# Reading an acylphosphatase surface with a nanobody

## The starting pose

The target is a bacterial acylphosphatase, a small enzyme that hydrolyses acyl phosphates. The binder is a nanobody, a single antibody domain that meets its target mainly through three loops, CDR1, CDR2 and CDR3. Every structure and every binding outcome described here is a model's prediction, and laboratory measurements could well disagree. Residues are numbered sequentially along each chain shown, not by an antibody scheme.

Target sequence: MSDYDSKIIRKQIRVYGSVQGVGFRYRTEHAAESVGATGWVRNDPDGSVFMEIQGTEEQIDRVFAMVSQGTYVNIEKMDAKSIPVVEDERGFHTRESLGDFWGLWHR

Starting nanobody: QVQLQESGGGLVQAGGSLRLSCAASGNVSSLYGMGWYRQAPGKEREFVAAIFYSGSTGYADSVKGRFTISRDNAKNTVYLQMNSLKPEDTAVYYCASSLQEYWGQGTQVTVSS

Predicted structure:
């Protein structure tokens, strides 16, 4: 880890807009892997995308810049907060949608 | 380190207009997305508007059609044009980066009837 200004941070982020059914999670996974960010992303029942993402601020911003190039992706609001860094985390993964879980729970 | 500085607040009559600016300085590699929030006395801070990496925008329902967010990337500055102001728009307005890692000090907007 460098002594530069490139501090590793972890953010818990909820993203709103046209963000489900438009390749957002897939694009986020690929962008995160390409820049070296780690964490996970999932869809939630309210139509939002929820994630934890870890890397430098520049890496995380680059993930969102790349994801926003998706033709049908349209981010309208982001709620973010800092959470503790996860030591030795590897990779970035899609997690199961709460929408699918919610539907099963109400059958 | 990023520093955000709001300006353009002040006292205005109902129905009037103001333009807020949020200038970013320092290590600004991350500032392609920024937003505006406001807090009135005794209330929780609320979302007002944001502009994101591709130029997409979002607005709180209470300001749609009256407020417009825009960005000048060459100046690392985001603007909030506030038209048709109402007394209920009175608040301290804060800008923040899209990851909400950096916040400005706030600028007071007061709308008199």
């Amino acid at each position: 880890m460098s002594d530069y200004d490139s501090k590793i941070i972890r953010k818990q982020i909820r993203v709103y807009g046209s963000v489900q059914g438009v390749g957002f999670r897939y694009r986020t996974e690929h962008a995160a892997e390409s820049v070296g960010a780690t964490g996970w992303v999932r869809n939630d029942p309210d139509g939002s995308v929820f994630m934890e993402i870890q890397g430098t601020e520049e890496q995380i911003d680059r993930v969102f810049a790349m994801v926003s190039q998706g033709t049908y992706v349209n981010i309208e609001k982001m709620d973010a907060k800092s959470i503790p860094v996860v030591e030795d985390e590897r990779g970035f993964h899609t997690r199961e949608s709460l929408g699918d879980f919610w539907g099963l729970w109400h059958r | 380190q990023v520093q955000l500085q709001e300006s353009g607040g002040g006292l205005v009559q109902a129905g009037g207009s103001l333009r807020l600016s949020c200038a970013a300085s320092g290590n600004v590699s991350s500032l392609y997305g920024m937003g505006w929030y406001r807090q009135a006395p005794g209330k929780e801070r609320e979302f007002v508007a944001a502009i994101f990496y591709s130029g997409s925008t979002g607005y709180a329902d209470s300001v749609k059609g009256r407020f417009t967010i825009s960005r000048d990337n060459a100046k690392n500055t985001v603007y909030l044009q506030m038209n048709s102001l109402k007394p209920e728009d009175t608040a301290v307005y804060y800008c923040a980066s899209s990851l909400q890692e950096y916040w400005g000090q706030g600028t007071q907007v007061t709308v008199s009837s």

In the modelled starting complex, the nanobody sat against a target helix (E57 to S68) and neighbouring strands, notably the stretch I75 to M78. From CDR2, the aromatic ring of F52 lay across I75, E76, K77 and M78, while the side chain of S56 hydrogen-bonded to the backbone of I75. Framework residue F47 added a contact with K77. From CDR3, E101 formed a salt bridge with the target's K11, Y102 hydrogen-bonded to E57, Q100 reached the backbone of M78, and L99 touched I60 while its backbone hydrogen-bonded to K11.

## The CDR2 face and the CDR3 acid

Trial 1 made the substitution Y53A in CDR2. Binding-wise, the Y53A variant was predicted to be improved, and it became the working design. Y53 had no steady contact with the target, and neither did A53, so the large aromatic side chain was removed without losing an interaction. The one recorded gain was in CDR3, where the binder's E101 now hydrogen-bonded to the target's S82. That bond may have helped, but the contacts do not show how a change at position 53 brought it about.

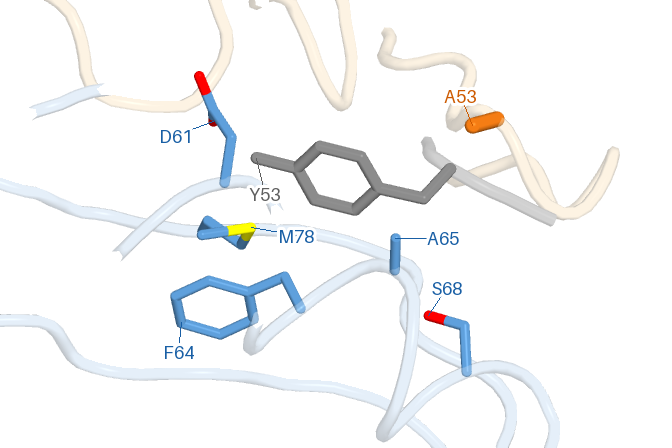
Y53A, with the old side chain in gray, the new one in orange, and target residues D61, F64, A65, S68 and M78 in blue. Here and below, any dashes link polar atoms that lie close in one sampled model; the text counts only contacts that most of the models share.

Trial 2 made the substitution E101D in CDR3. This variant was predicted to bind the target less tightly than the working design, which stayed as it was. E101 had paired with K11, hydrogen-bonded to S82 and lain against I9, K11 and E57. D101 kept the salt bridge with K11 but lost the bond to S82, and its negative charge sat close to the like charge of E57. Aspartate carries the same charge on a shorter side chain, so the likely cost was reach.

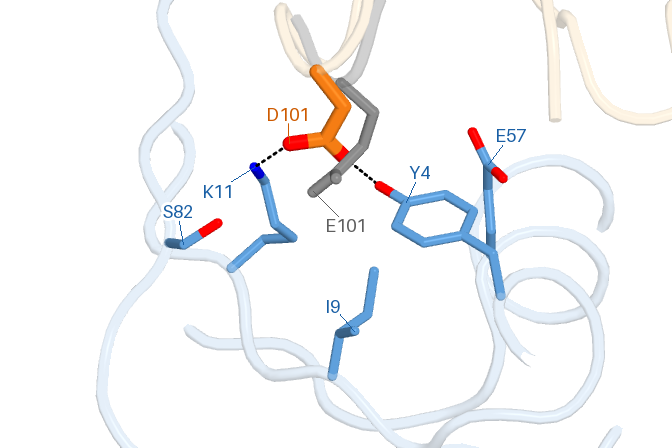
E101D, with target residues Y4, I9, K11, E57 and S82.

Trial 3 made the substitution F52I in CDR2. What F52I did to binding, relative to the working design, was predicted to be a large reduction, and it was not kept. F52 had covered I75, E76, K77 and M78 on the target strand. With isoleucine there, the model could no longer place the binder with confidence, so no new contacts can be read. Isoleucine is hydrophobic too, but it lacks a flat aromatic ring, and that is probably what this stretch missed.

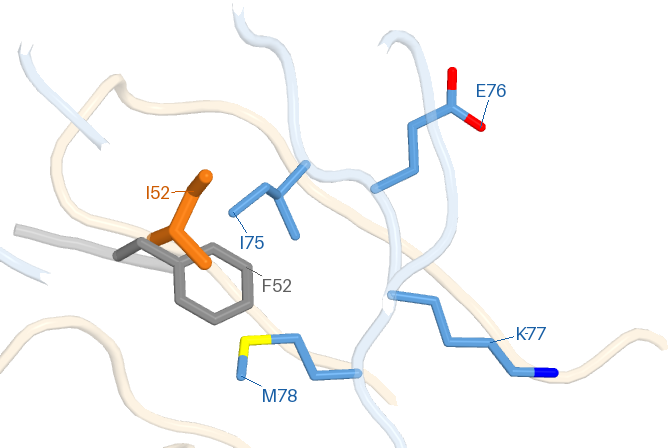
F52I, with target residues I75, E76, K77 and M78.

## CDR1 and CDR3 around the helix

Trial 4 combined three substitutions: G58A in CDR2, and S98T and Y102F in CDR3. With G58A, S98T and Y102F together, target binding was predicted to be diminished, and the working design stood. Y102 had hydrogen-bonded to E57 and lain against it; F102, which has no hydroxyl, made only a slight contact with Y4. Positions 58 and 98 had marginal contacts before and after. The pose also shifted, and Y32 in CDR1 left F64, A65 and S68 for E57. Losing the bond to E57 probably hurt, but this trial cannot divide the blame among the three.

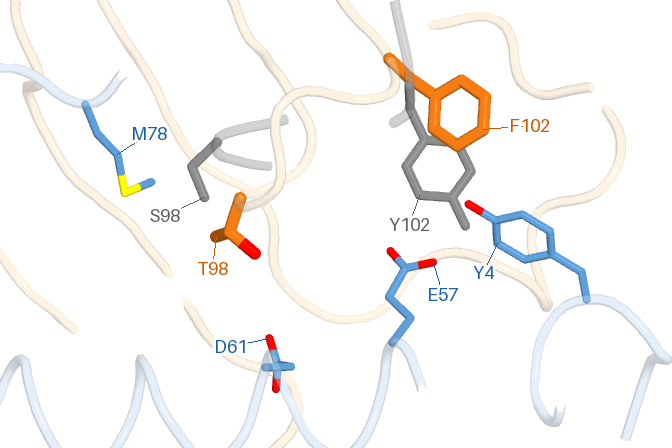
S98T and Y102F, with target residues Y4, E57, D61 and M78.

Trial 5 made the substitution Y32L in CDR1. Binding-wise, the Y32L variant was predicted to be impaired, and Y32 was retained. The tyrosine had spread over D61, F64, A65, S68, I75 and M78 and hydrogen-bonded to S68. Of all this, L32 kept only the contact with F64, and E101 lost its bond to S82. Leucine is smaller and has no hydroxyl, which plausibly explains both the narrower footprint and the missing bond to S68.

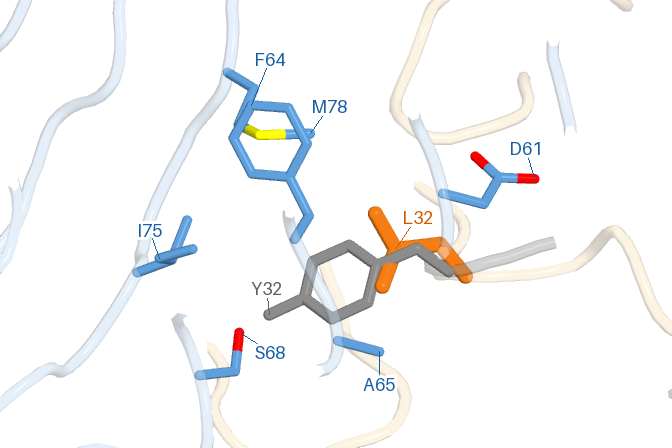
Y32L, with target residues D61, F64, A65, S68, I75 and M78.

Trial 6 combined F52T and S54E in CDR2 with Y102I in CDR3. The triple variant was predicted to bind the target far less tightly than the working design, and none of the three was kept. The model gave no trustworthy placement, so the fate of individual contacts is unknown. The starting points are clear, though: F52 covered the I75 to M78 stretch, Y102 bonded to E57, and S54 only grazed S68. The loss of the aromatic ring at position 52 fits the result of trial 3, but the shares of S54E and Y102I remain open.

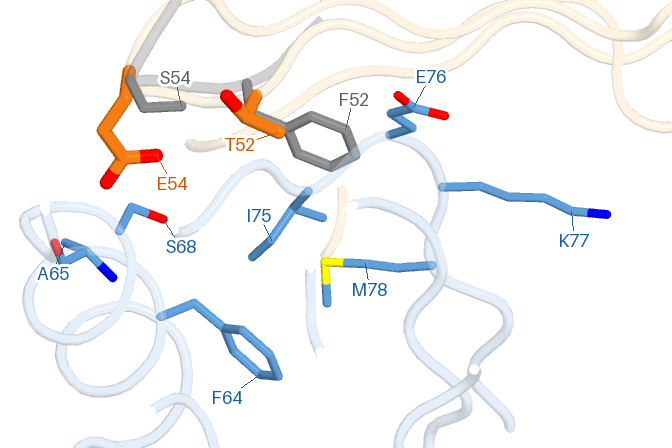
F52T and S54E, laid onto the earlier design's pose, with target residues F64, A65, S68, I75, E76, K77 and M78.

Trial 7 made the substitution Y32P in CDR1. What Y32P did to binding, relative to the working design, was predicted to be a large reduction, so Y32 stayed. P32 kept only a faint contact with D61. The pose moved: F52 lost E76 and K77, and S56 lost its bond to the backbone of I75. New interactions appeared, including a salt bridge between the binder's K64 and the target's E76, but they evidently did not compensate in the prediction. Proline is small and rigid, and could not replace the broad contact of tyrosine.

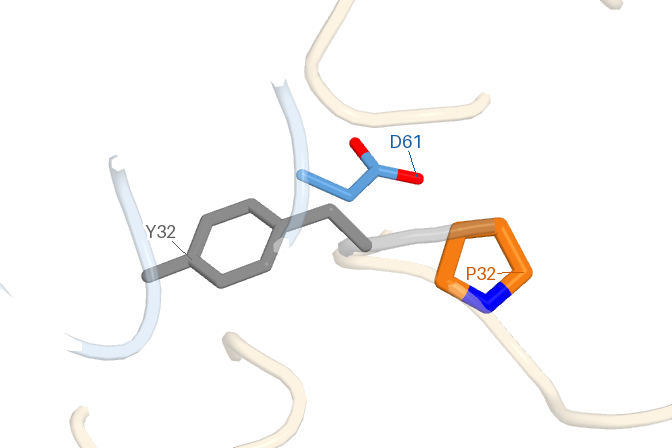
Y32P, with the old binder laid onto the new pose, and target residue D61.

Trial 8 made the substitution S98T in CDR3, this time alone. With S98T, target binding was predicted to be diminished, and S98 was kept. Both side chains made only marginal contacts, S98 with D61, M78 and A80, and T98 with M78 and A80. The clearer change was nearby, where Q100 lost its hydrogen bond to the backbone of M78. The extra methyl group may have disturbed the loop. The result also suggests that S98T contributed to the loss in trial 4.

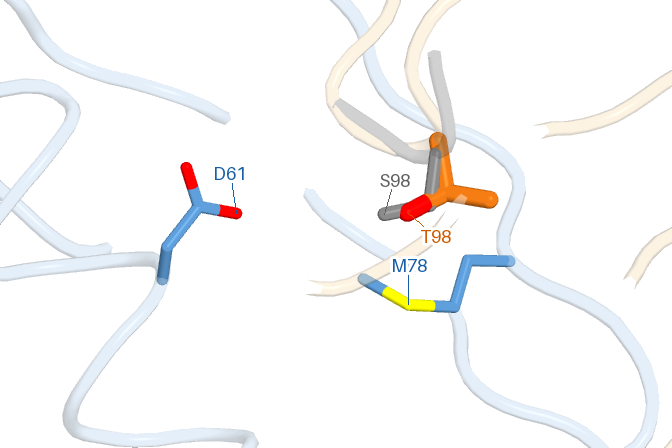
S98T, with target residues D61 and M78.

Trial 9 made the substitution L31R in CDR1. Binding-wise, the L31R variant was predicted to be badly impaired, and L31 remained. Arginine might be expected to pair with the acidic D61, yet R31 touched that residue as lightly as L31 had, with no salt bridge. The pose shifted, and Y32 lost F64, A65 and S68. A long, charged side chain may simply have fitted poorly here, though the contacts do not show why the pose moved.

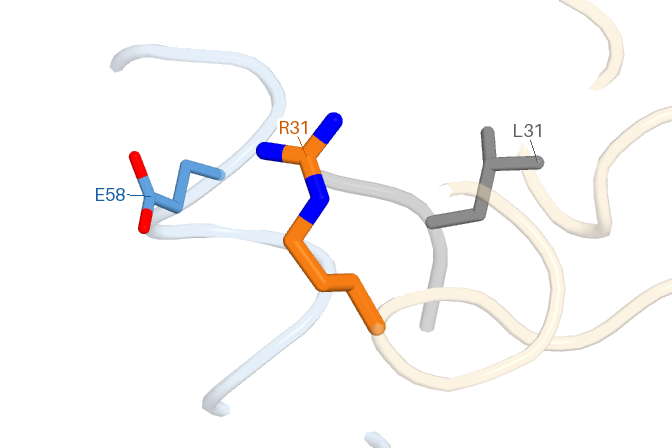
L31R, with the old binder laid onto the new pose, and target residue E58.

Trial 10 combined Y32L in CDR1 with S98Y and E101D in CDR3. This variant was predicted to bind the target more tightly than the working design, and all three substitutions were carried forward alongside Y53A. Y98 hydrogen-bonded to D61 and lay against D61, F64 and M78, covering part of the surface that Y32 had held. L32 rested on D61 and A65, and D101 kept its salt bridge with K11 despite the nearby E57. At the edge, Q1 paired backbone to backbone with D3, N27 met Y4, and S29 hydrogen-bonded to D61. In exchange, L99 lost its backbone bond to K11 and its contact with I60. Y32L and E101D had each been unfavorable alone, so the new tyrosine is a plausible source of the gain, but S98Y was not tested by itself.

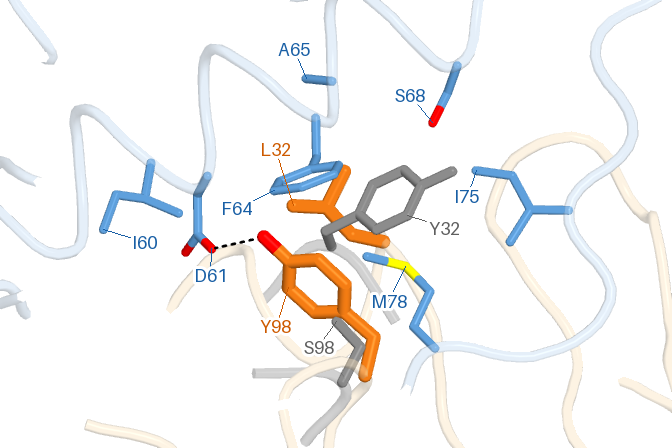
Y32L and S98Y, with target residues I60, D61, F64, A65, S68, I75 and M78.

## Position 98 and the CDR1 edge

Trial 11 combined N27F in CDR1, S54T in CDR2 and Y102N in CDR3. What the trio did to binding, relative to the working design, was predicted to be a reduction, and none was adopted. N27 had rested on D3 and Y4, whereas F27 only brushed D3. T54 made a firmer contact with S68 than S54 had. N102 lost both the hydrogen bond and the packing at E57. D101 gained a bond to S82, but the Q1 pairing with D3 and the S29 bond to D61 disappeared. The shorter N102 probably could not serve E57 as tyrosine had, though the three effects cannot be separated.

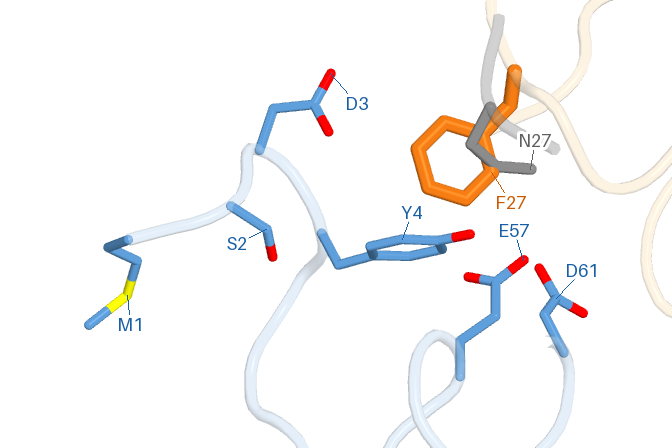
N27F, with target residues M1, S2, D3, Y4, E57 and D61.

Trial 12 made the substitution Y98V in CDR3. With Y98V, target binding was predicted to be greatly diminished, and Y98 stayed. V98 kept only a slight contact with M78, losing the hydrogen bond to D61 and the packing on D61 and F64. L32 moved onto F64 and M78, but the edge contacts of Q1, N27 and S29 all vanished. Valine is smaller and has no hydroxyl to bond with D61. As a single change, this ties much of the working design's predicted strength to the tyrosine.

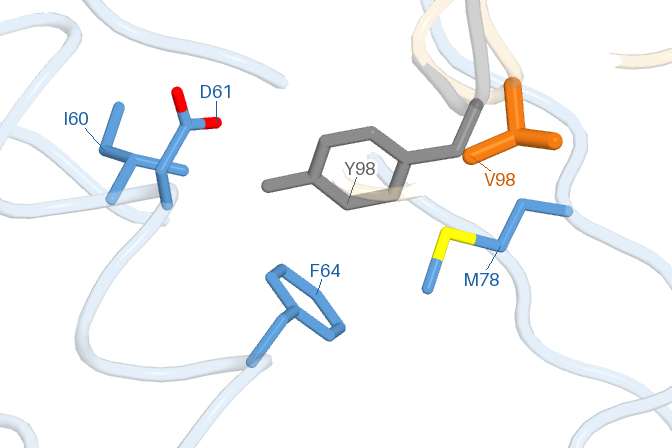
Y98V, with target residues I60, D61, F64 and M78.

Trial 13 combined V28I in CDR1, S56H in CDR2 and Y98A in CDR3. Binding-wise, this variant was predicted to be badly impaired, and the working design was unchanged. A98 made only slight contacts with M78 and A80. H56 still lay against N74 but lost the bond to the backbone of I75, and I28 lost the faint contacts V28 had made with Y4 and D61. The pose shifted, and the same edge contacts disappeared as in trial 12. Removing the ring and hydroxyl at position 98 is a likely major cause, with the other two shares unresolved.

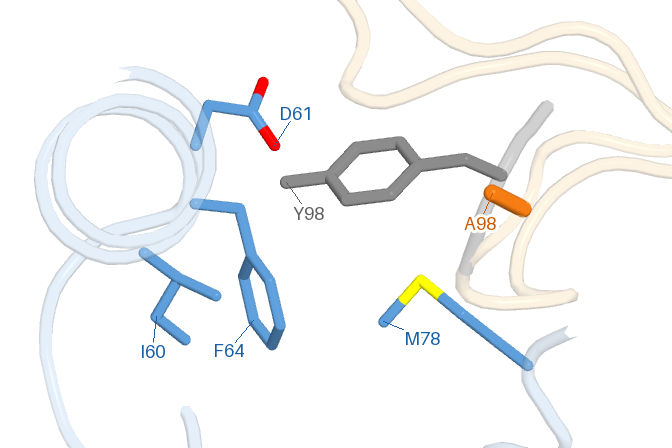
Y98A, with target residues I60, D61, F64 and M78.

## The CDR2 floor and its neighbours

Trial 14 made the substitution F52D in CDR2. The F52D variant was predicted to bind the target far less tightly than the working design, and F52 was kept. The phenylalanine had again covered I75, E76, K77 and M78. With aspartate, the model found no placement it could trust. A small, charged side chain cannot provide the hydrophobic, aromatic surface that was lost, even with K77 nearby.

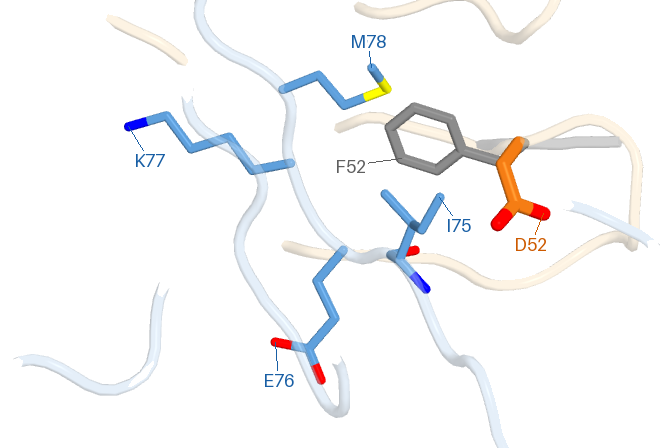
F52D, laid onto the earlier design's pose, with target residues I75, E76, K77 and M78.

Trial 15 combined L32N in CDR1 with S56T and T57A in CDR2. What the three did to binding, relative to the working design, was predicted to be a large reduction, and they were dropped. N32 hydrogen-bonded to the backbone of D61 but gave up the packing of L32 on D61 and A65. T56 lost both the contact with N74 and the bond to I75, and A57 lost the light touches T57 had made on I75 and E76. The pose shifted as well. Trading a hydrophobic side chain for a polar one at position 32 may have contributed, but no single change can be blamed.

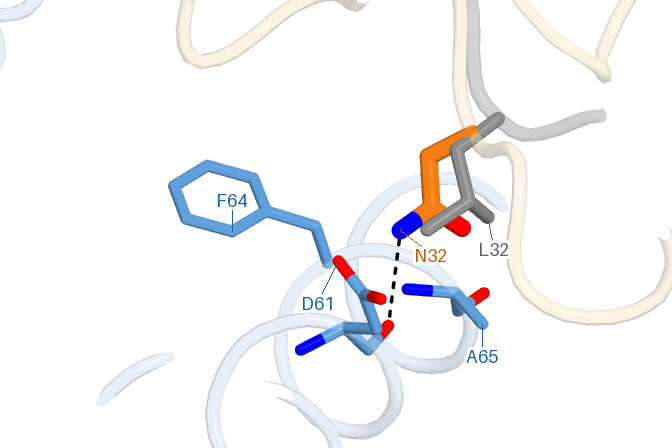
L32N, with target residues D61, F64 and A65.

Trial 16 made the substitution F52T in CDR2. With F52T, target binding was predicted to be greatly diminished, and the substitution was rejected. Once more the binder could not be placed reliably. Threonine is small and has no ring to cover the I75 to M78 stretch. Tested alone, F52T was enough for a large predicted loss, which makes it a probable main cause in trial 6.

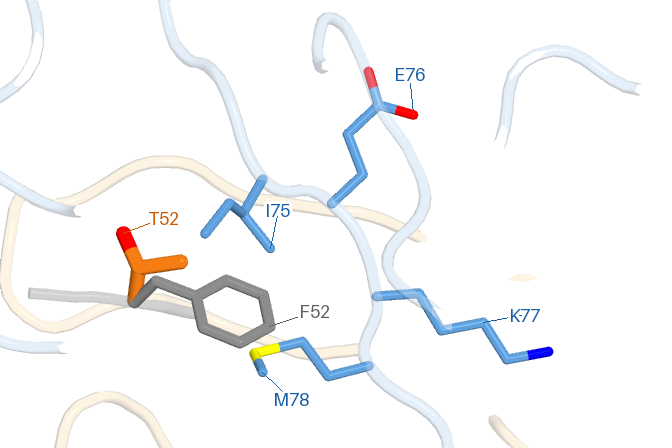
F52T, laid onto the earlier design's pose, with target residues I75, E76, K77 and M78.

Trial 17 made the substitution A50F in CDR2. Binding-wise, the A50F variant was predicted to be badly impaired, and A50 stayed. F50 did gain packing on I75, E76 and K77, where A50 had only grazed E76. But the pose shifted, F52 moved onto S68, L32 lost D61, and the bonds from Q1 to D3 and S29 to D61 were gone. The bulky ring probably forced the binder out of its earlier fit.

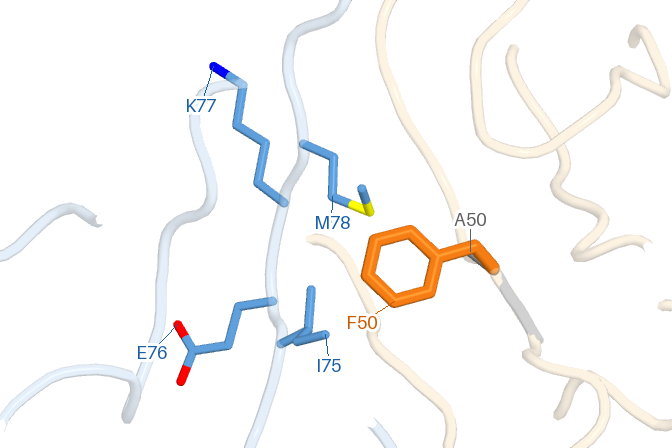
A50F, with the old binder laid onto the new pose, and target residues I75, E76, K77 and M78.

## The final complex

The best design overall was the one from trial 10, carrying Y32L, Y53A, S98Y and E101D. It was predicted to bind far better than the starting nanobody, in a pose the model held with confidence.

Final nanobody: QVQLQESGGGLVQAGGSLRLSCAASGNVSSLLGMGWYRQAPGKEREFVAAIFASGSTGYADSVKGRFTISRDNAKNTVYLQMNSLKPEDTAVYYCASYLQDYWGQGTQVTVSS

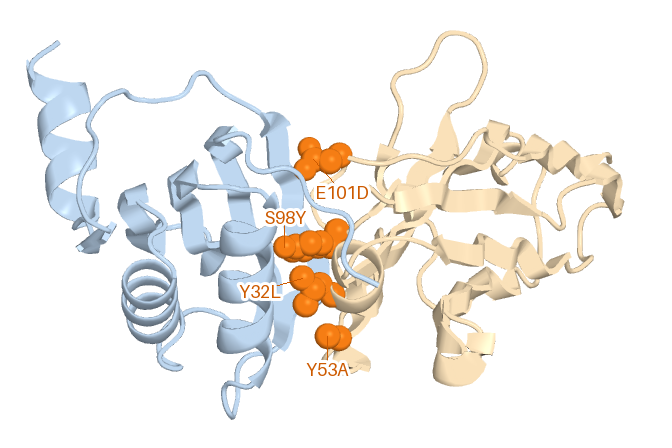
The whole final complex, with the target in pale blue, the binder in pale orange, and the side chains that differ from the start as orange spheres.

## What this target wants from a binder

The predictions favor a binder anchored at two main places. On the strand from I75 to M78, they favor phenylalanine at position 52: isoleucine, threonine and aspartate each brought a large predicted loss on their own. On the helix, they favor tyrosine at position 98, which can both cover D61, F64 and M78 and hydrogen-bond to D61. Valine there was far worse, and alanine was too, in company with other changes.

Around these anchors, an acid at position 101 suits K11. Glutamate did better than aspartate in the one direct comparison, yet aspartate sits in the best design, where the reverse change was not tried. Tyrosine at position 102 suits E57; its replacements all came with other substitutions and all did worse, so its importance is likely but not isolated. Serine at position 56 is supported in the same qualified way.

Position 32 depends on its surroundings. Tyrosine beat leucine while position 98 was serine, but leucine works beside Y98. Proline was strongly disfavored, and asparagine failed only in combination.

The predictions advise against arginine at position 31 and phenylalanine at position 50, where added size or charge came with a shifted pose. They also show that new contacts are not enough: A50F gained packing and still lost. A side chain with no steady contact, such as Y53, can be a good place to trim.